The target is a methylated-DNA-[protein]-cysteine S-methyltransferase DNA binding domain-containing protein from the Terrabacteria group.

Target sequence: MTPEEYVEEVLALVERIPSGRVMSYGAIADYLADRSGRSSARLVGSIMAKYGGPVPWHRVVNNAGRVVPGHELEAMARLIAEATPMRNGRVDMRHAAWSPDLAG

Starting binder sequence: DEVTITVDGDYVRVILRIKTGNKRITFQLVIDDDDDDDNRTVTFMAAEIDENGKPKLTAIGTYKVSKDESIKDIVKEALKKADIDRVKDFELQ

Predicted starting complex, target first:
Amino acid sequence: MTPEEYVEEVLALVERIPSGRVMSYGAIADYLADRSGRSSARLVGSIMAKYGGPVPWHRVVNNAGRVVPGHELEAMARLIAEATPMRNGRVDMRHAAWSPDLAG
Amino acid sequence: DEVTITVDGDYVRVILRIKTGNKRITFQLVIDDDDDDDNRTVTFMAAEIDENGKPKLTAIGTYKVSKDESIKDIVKEALKKADIDRVKDFELQ
Repeated sequence: MTPEEYVEEVLALVERIPSGRVMSYGAIADYLADRSGRSSARLVGSIMAKYGGPVPWHRVVNNAGRVVPGHELEAMARLIAEATPMRNGRVDMRHAAWSPDLAG
Repeated sequence: DEVTITVDGDYVRVILRIKTGNKRITFQLVIDDDDDDDNRTVTFMAAEIDENGKPKLTAIGTYKVSKDESIKDIVKEALKKADIDRVKDFELQ
């Protein structure tokens, strides 16, 4: 898989995250690992920072449920408006984490 | 209007989707048991998406209540603190 193809796969997966659900950077990296030979949450984060503007970037959080640094108010407002489960100022990953292996 | 209540061990989550005029507000509160036996901590948050797709965080806050407070009364007080227009037909089952 070329670097350009990997970027497209990350963005296509993020577009699939349903309203009210999220994925962590690590979960995205792990989902793509079999086809890409990579599993780097940091690389996914870099891709989102550079290329994520057209996709629902607010639905990508770290493994503790923290929203993207630098855009916290917008991300929080969008997540709350989507009824995303929240707790302790973070996304409640137990209830909000989405797995693309389970449709719906 | 939609109401969802989730109970997960030591906390309760209430999510309301409220129509008021031409706006739709999503309101969420979480009721956590405190370390002391007499109180619970309520955290509430509300947001809307305007007609242009722009998000707006309309309320966020936290406060303590007596453990004897009903969920219905907790929700009413949190909506008041969030300055959400008084939805008189709001009901919890």

Each effect described here rests on a computed assessment of a predicted structure, so neither structures nor outcomes are measured.

Q: What does R13->M/A47->I do to the starting binder?

A: The modelled interface deteriorates sharply, and no reliable pose remains. Binder R13, on strand 2, normally forms a salt bridge with target D92, hydrogen bonds to the target's M86 backbone and rests against its P85 and D92. Methionine cannot replace those polar links. Binder A47, on strand 4, nestles against target helix residues A77, I80 and A81, where isoleucine may be too bulky. Either change could be responsible, and the start remains the working design.

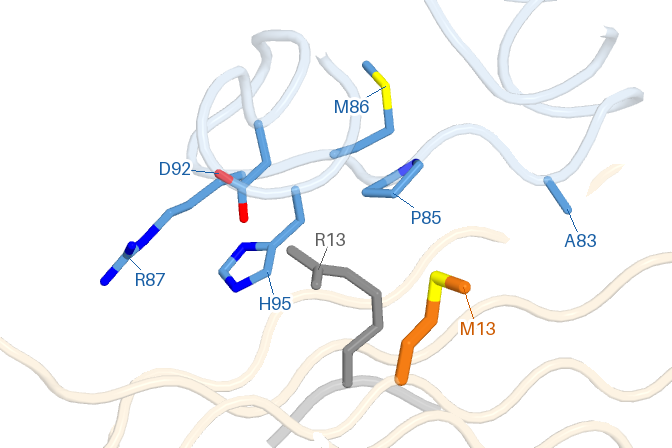
R13->M near target P85, M86 and D92, with the old side chain gray, the new one orange and target residues blue. These views use one predicted model apiece and draw its polar contacts as dashes; the text goes by what most predictions agree on, which may be fewer bonds.

Q: How does R13->K/L57->I fare?

A: It is predicted to diminish binding greatly. Binder K13 keeps the salt bridge to target D92 and the contact with P85, but loses the M86 backbone bond, suggesting that charge alone cannot replace arginine's branched hydrogen-bonding tip. On binder strand 5, I57 lies against target M76, A77 and I80, closer than leucine came to that helix, while binder A47 loses target A77. Neither change is kept.

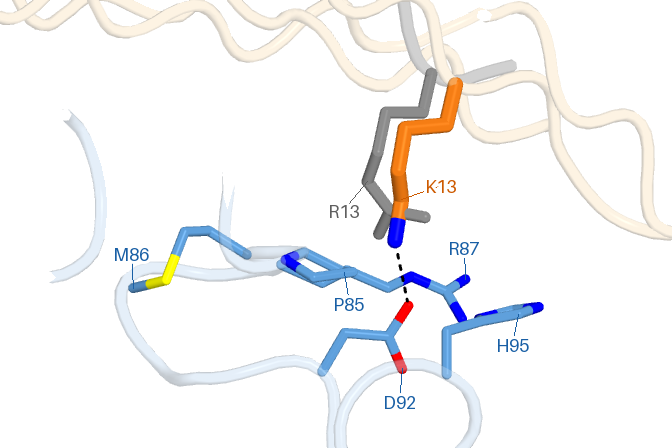
R13->K beside target P85, M86 and D92.

Q: What happens with E48->A/I49->M on binder strand 4?

A: The modelled interface holds about level. Binder position 48 has no lasting target contact either way, and M49 gives up the contact that isoleucine makes with target A81. That contact appears dispensable, but the working design stays as it is.

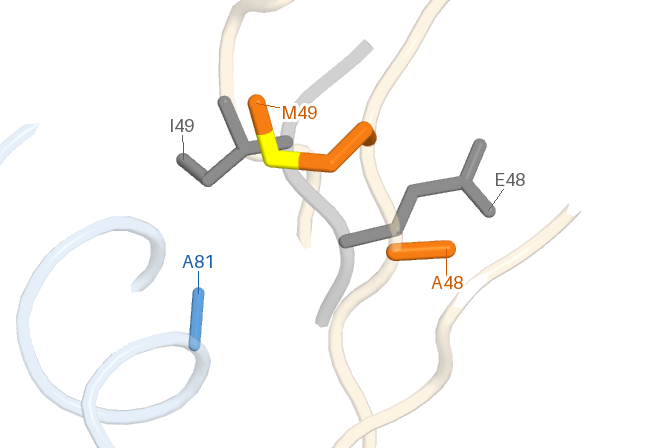
I49->M and E48->A near target A81.

Q: And D8->E/P55->R?

A: Predicted binding falls steeply, leaving the binder without a dependable placement. Binder D8, on strand 1, forms a salt bridge with target R94 and both touches and hydrogen bonds to H95; glutamate's extra length may misplace the charge. Binder P55, on strand 5, sits against target A77 and R78, where arginine could bring crowding and charge repulsion. Both changes are discarded.

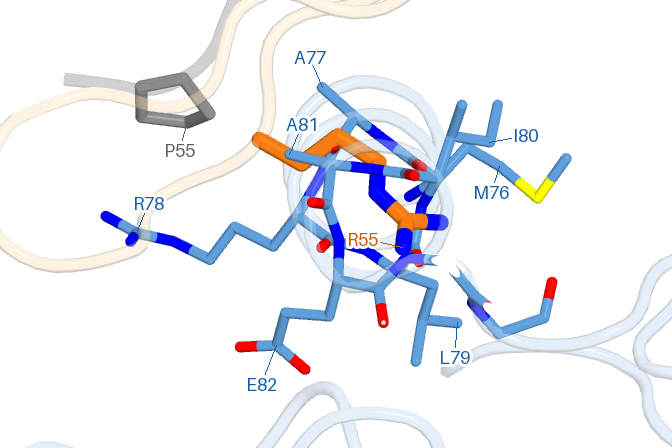
P55->R overlaid on the working design's pose, near target A77, R78 and A81.

Q: What comes of R13->Y/L57->W?

A: The modelled interface deteriorates severely, with no convincing pose. Tyrosine at binder position 13 has no positive charge for target D92. Binder L57 only grazes target L73, A77 and I80, but tryptophan may overfill that space. Their effects cannot be separated, and neither is retained.

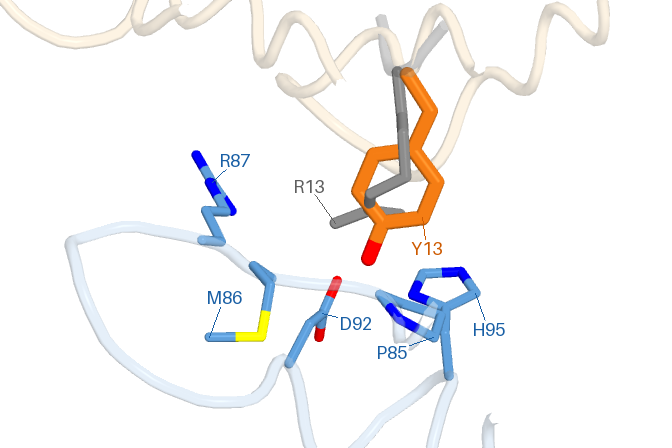
R13->Y overlaid on the working design's pose, near target P85, M86 and D92.

Q: What is the effect of M45->Q/A47->K?

A: This variant is predicted to diminish binding heavily and cannot be placed with confidence. Binder M45, on strand 4, covers target I80 and M86, and binder A47 also meets I80. Putting a polar amide and a long, charged side chain on this hydrophobic patch probably spoils its packing. The working design is unchanged.

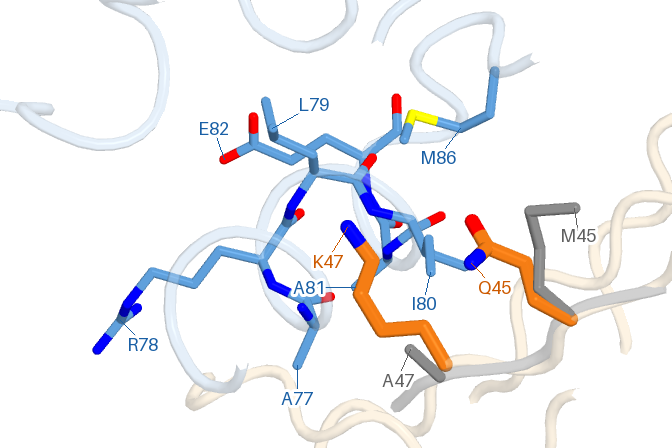
A47->K and M45->Q overlaid on the working design's pose, near target A77, I80, A81 and M86.

Q: How does the binder respond to Y11->Q/E48->W?

A: Predicted binding is essentially unchanged. Binder Y11, on strand 2, leans on target R87 and hydrogen bonds to D92 and H95, all of which glutamine merely brushes. Binder W48 skims target A81, and binder R13 stops packing against target D92. Meanwhile target R78 gains a contact with binder I49 and a hydrogen bond to the binder's G53 backbone, which may offset the losses. The variant is not adopted.

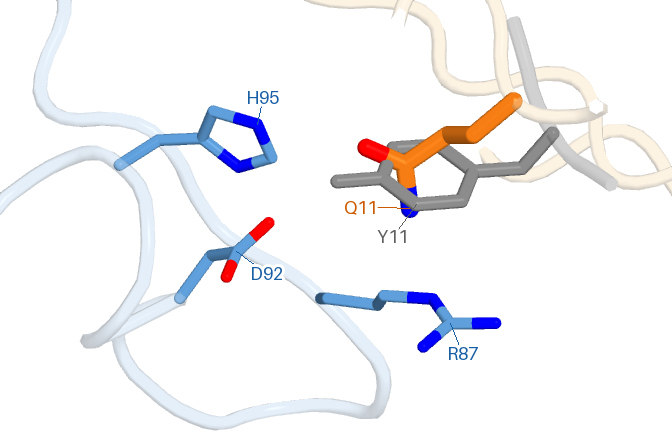
Y11->Q beside target R87, D92 and H95.

Q: Where does Q28->L/L57->I lead?

A: To a far poorer modelled interface, with no trustworthy pose. Binder Q28, on strand 3, hydrogen bonds to the target loop's backbone at T84 and M86 while lying against P85 and M86. Leucine's side chain cannot make such bonds, a plausible cause, although binder L57->I also appears in an earlier variant that fares badly. Both are dropped.

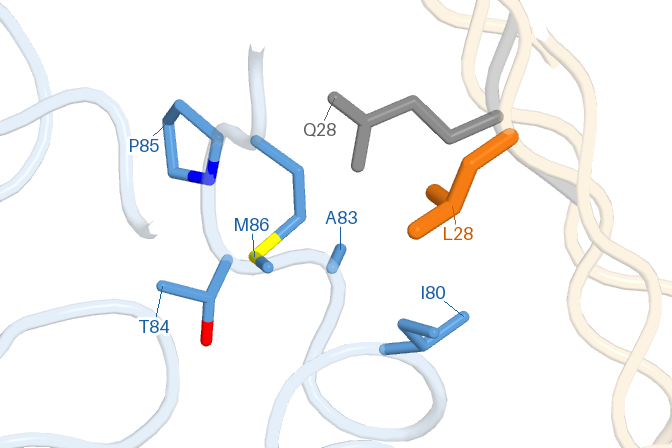
Q28->L overlaid on the working design's pose, near target T84, P85 and M86.

Q: What about R17->K/P55->A?

A: The modelled interface neither improves nor deteriorates appreciably. On binder strand 2, K17 loses arginine's hydrogen bond to the target's A81 backbone and only brushes A83. Binder A55 preserves proline's contacts with target A77 and R78, so a small side chain seems sufficient there. The start is still the working design.

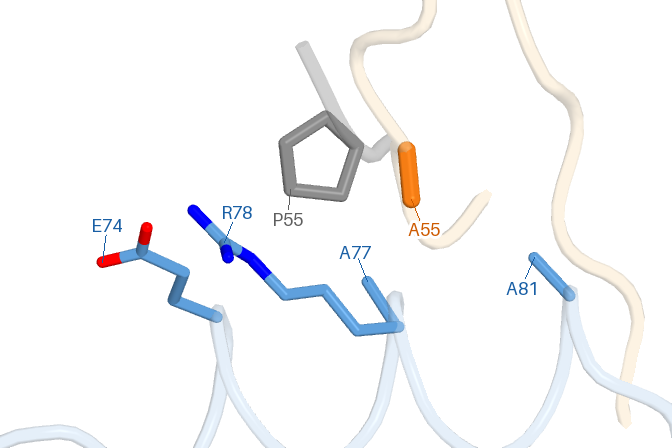
P55->A beside target A77 and R78.

Q: What follows from R13->H/M45->I?

A: A large drop in predicted binding. Binder H13, shorter and mostly uncharged, keeps target P85 but loses the links to D92 and M86. Binder I45 touches target I80 without reaching M86, and binder A47 loses target A77. The hold on both loop and helix thins, so the changes are set aside.

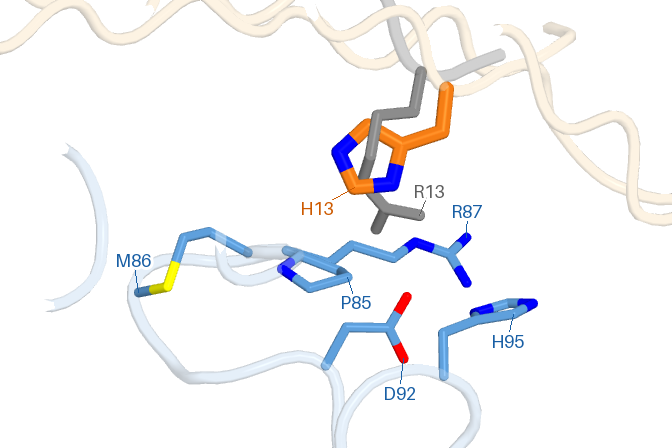
R13->H beside target P85, M86 and D92.

Q: How does M45->Y/S70->P turn out?

A: The modelled interface improves. Binder Y45 keeps methionine's contacts with target I80 and M86, extends to G89 and hydrogen bonds to the backbone of N88 and G89. Its ring suits the hydrophobic patch, while its hydroxyl can reach the loop's polar backbone. Binder R13 no longer packs against target D92, though their salt bridge survives. Position 70, in a binder loop, makes no steady target contact, so tyrosine is the likelier contributor. Both changes enter the working design.

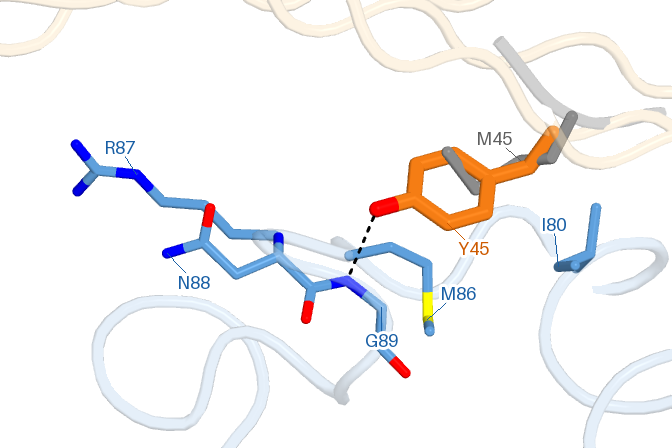
M45->Y beside target I80, M86, N88 and G89.

Q: What does T43->E/I71->L do to this new working design?

A: It is predicted to boost binding. On binder strand 4, T43 has no lasting target contact, whereas the longer glutamate hydrogen bonds to the target's N88 backbone. Position 71, in the binder's helix, makes no steady contact before or after. The added bond may explain the gain, though it is not tested alone, and both changes are carried forward.

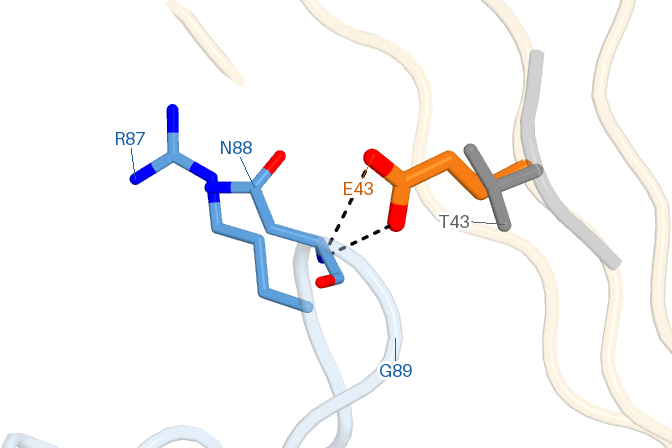
T43->E beside target R87, N88 and G89.

Q: What results from A47->G/K56->D?

A: The modelled interface deteriorates drastically, and the pose becomes uncertain. Glycine removes the binder methyl group that fits against target A77, I80 and A81, and may loosen the strand. Binder K56, on strand 5, only grazes target A77, but aspartate reverses its charge and tends to suit strands poorly. Neither change stays.

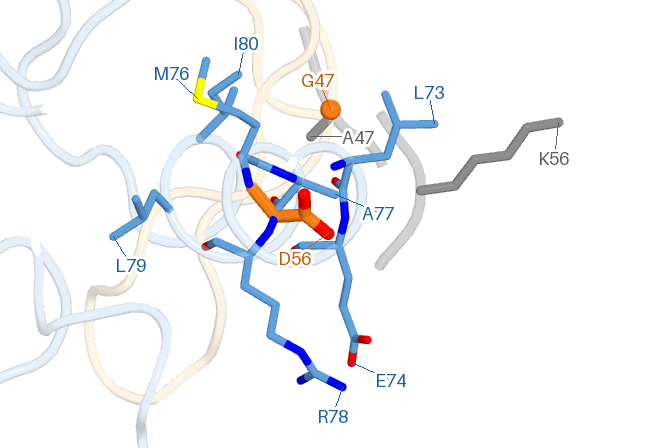
A47->G and K56->D overlaid on the working design's pose, near target E74, A77 and I80.

Q: And R13->F/K56->A?

A: Predicted binding diminishes. Binder F13 barely reaches target M86, giving up arginine's backbone bond there, its D92 salt bridge and its P85 contact. Binder Y11 also loses its hydrogen bond to target H95. Binder A56 skims target A77 just as lysine does, which points toward position 13 as the cause. The working design stands.

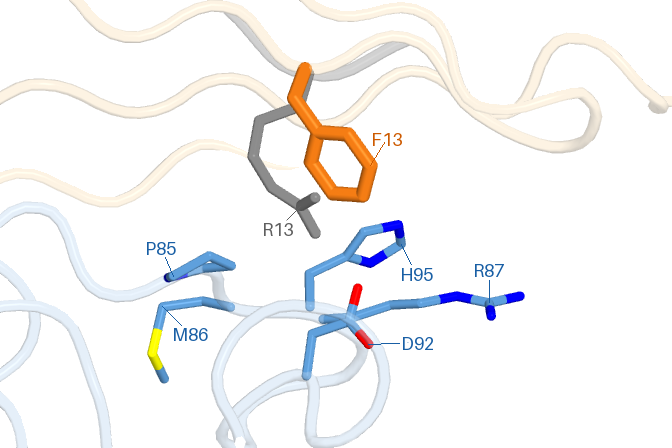
R13->F beside target P85, M86 and D92.

Q: What does R17->P/V30->T bring?

A: The modelled interface deteriorates. By now binder R17 only brushes target A81, E82 and A83, and proline makes no steady contact. On binder strand 3, T30 retains valine's faint touch on target M86 but not on R87. Binder R13 regains its packing against target D92, while binder Y45 loses its bond to the target's N88 backbone. Proline may distort the sheet, since these small shifts explain little. The variant is left behind.

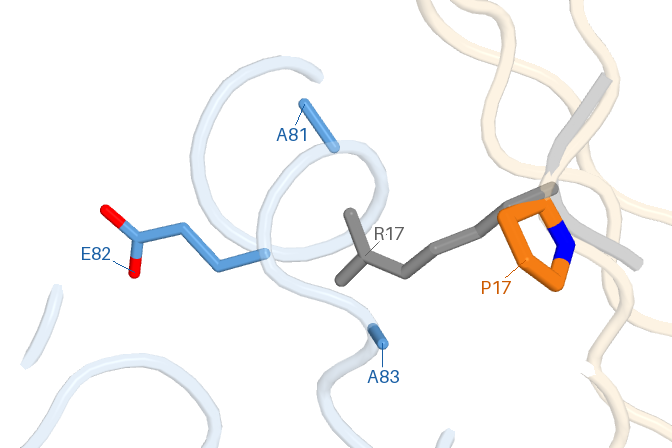
R17->P near target A81, E82 and A83.

Q: How does D8->H/R13->L compare?

A: It is predicted to diminish binding. Binder H8 still touches and hydrogen bonds to target H95 but loses the R94 salt bridge. Binder L13 keeps only target P85, which binder Q28 no longer packs against. New salt bridges from binder D10 to target R87 and R94 apparently fail to compensate, and neither change is kept.

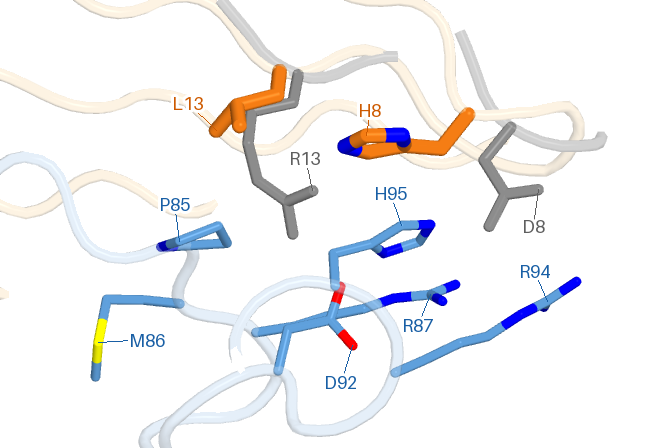
R13->L and D8->H beside target P85, D92, R94 and H95.

Q: What happens with T4->E/Y45->M?

A: The modelled interface deteriorates. Binder M45 still covers target I80 and M86 but lacks tyrosine's G89 contact and both backbone bonds. Binder E43 picks up contact with target N88 and a bond to the G89 backbone, apparently not enough. Position 4, on binder strand 1, has no steady target contact either way, which strengthens the case for tyrosine. The working design keeps T4 and Y45.

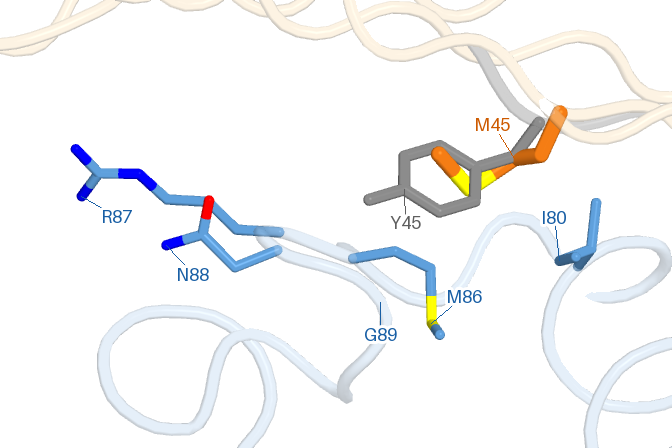
Y45->M beside target I80, M86, N88 and G89.

Q: Which design comes out best overall?

A: The one carrying T43->E/M45->Y/S70->P/I71->L. Its interface is confidently modelled, and it is predicted to bind far better than the start.

Final binder sequence: DEVTITVDGDYVRVILRIKTGNKRITFQLVIDDDDDDDNRTVEFYAAEIDENGKPKLTAIGTYKVSKDEPLKDIVKEALKKADIDRVKDFELQ

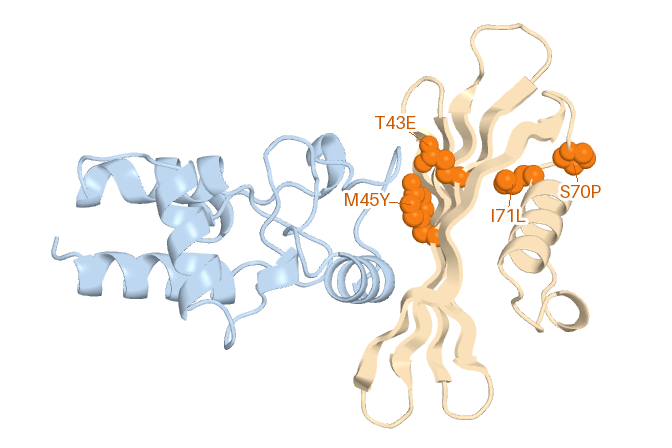
The whole final complex, with the target pale blue, the binder pale orange and side chains that differ from the start as orange spheres.

Q: What does this target want from a binder?

A: The predictions favor a sheet that lays nonpolar side chains against the target's helix at A77, I80 and A81 and hydrogen bonds to the backbone of the following loop. On the binder, that means a small alanine at 47, tyrosine at 45 to span hydrophobic patch and loop, and glutamine at 28 and glutamate at 43 as backbone partners. Arginine at binder 13 links target M86 and D92, and every variant replacing it fares worse. Binder D8 and D32 complement target R94 and R87, while binder T26 contacts the helix end, though positions 26 and 32 are never varied.

Binder positions 11, 48 and 49 appear more forgiving, as do lysine at 17 and alanine at 55. Because the changes come in pairs, the cautions are inferences. The predictions argue against removing the polar links at binder 8, 13 and 28, enlarging or deleting the methyl at 47, placing proline at 17 or arginine at 55, and burying charge against the target's hydrophobic patch.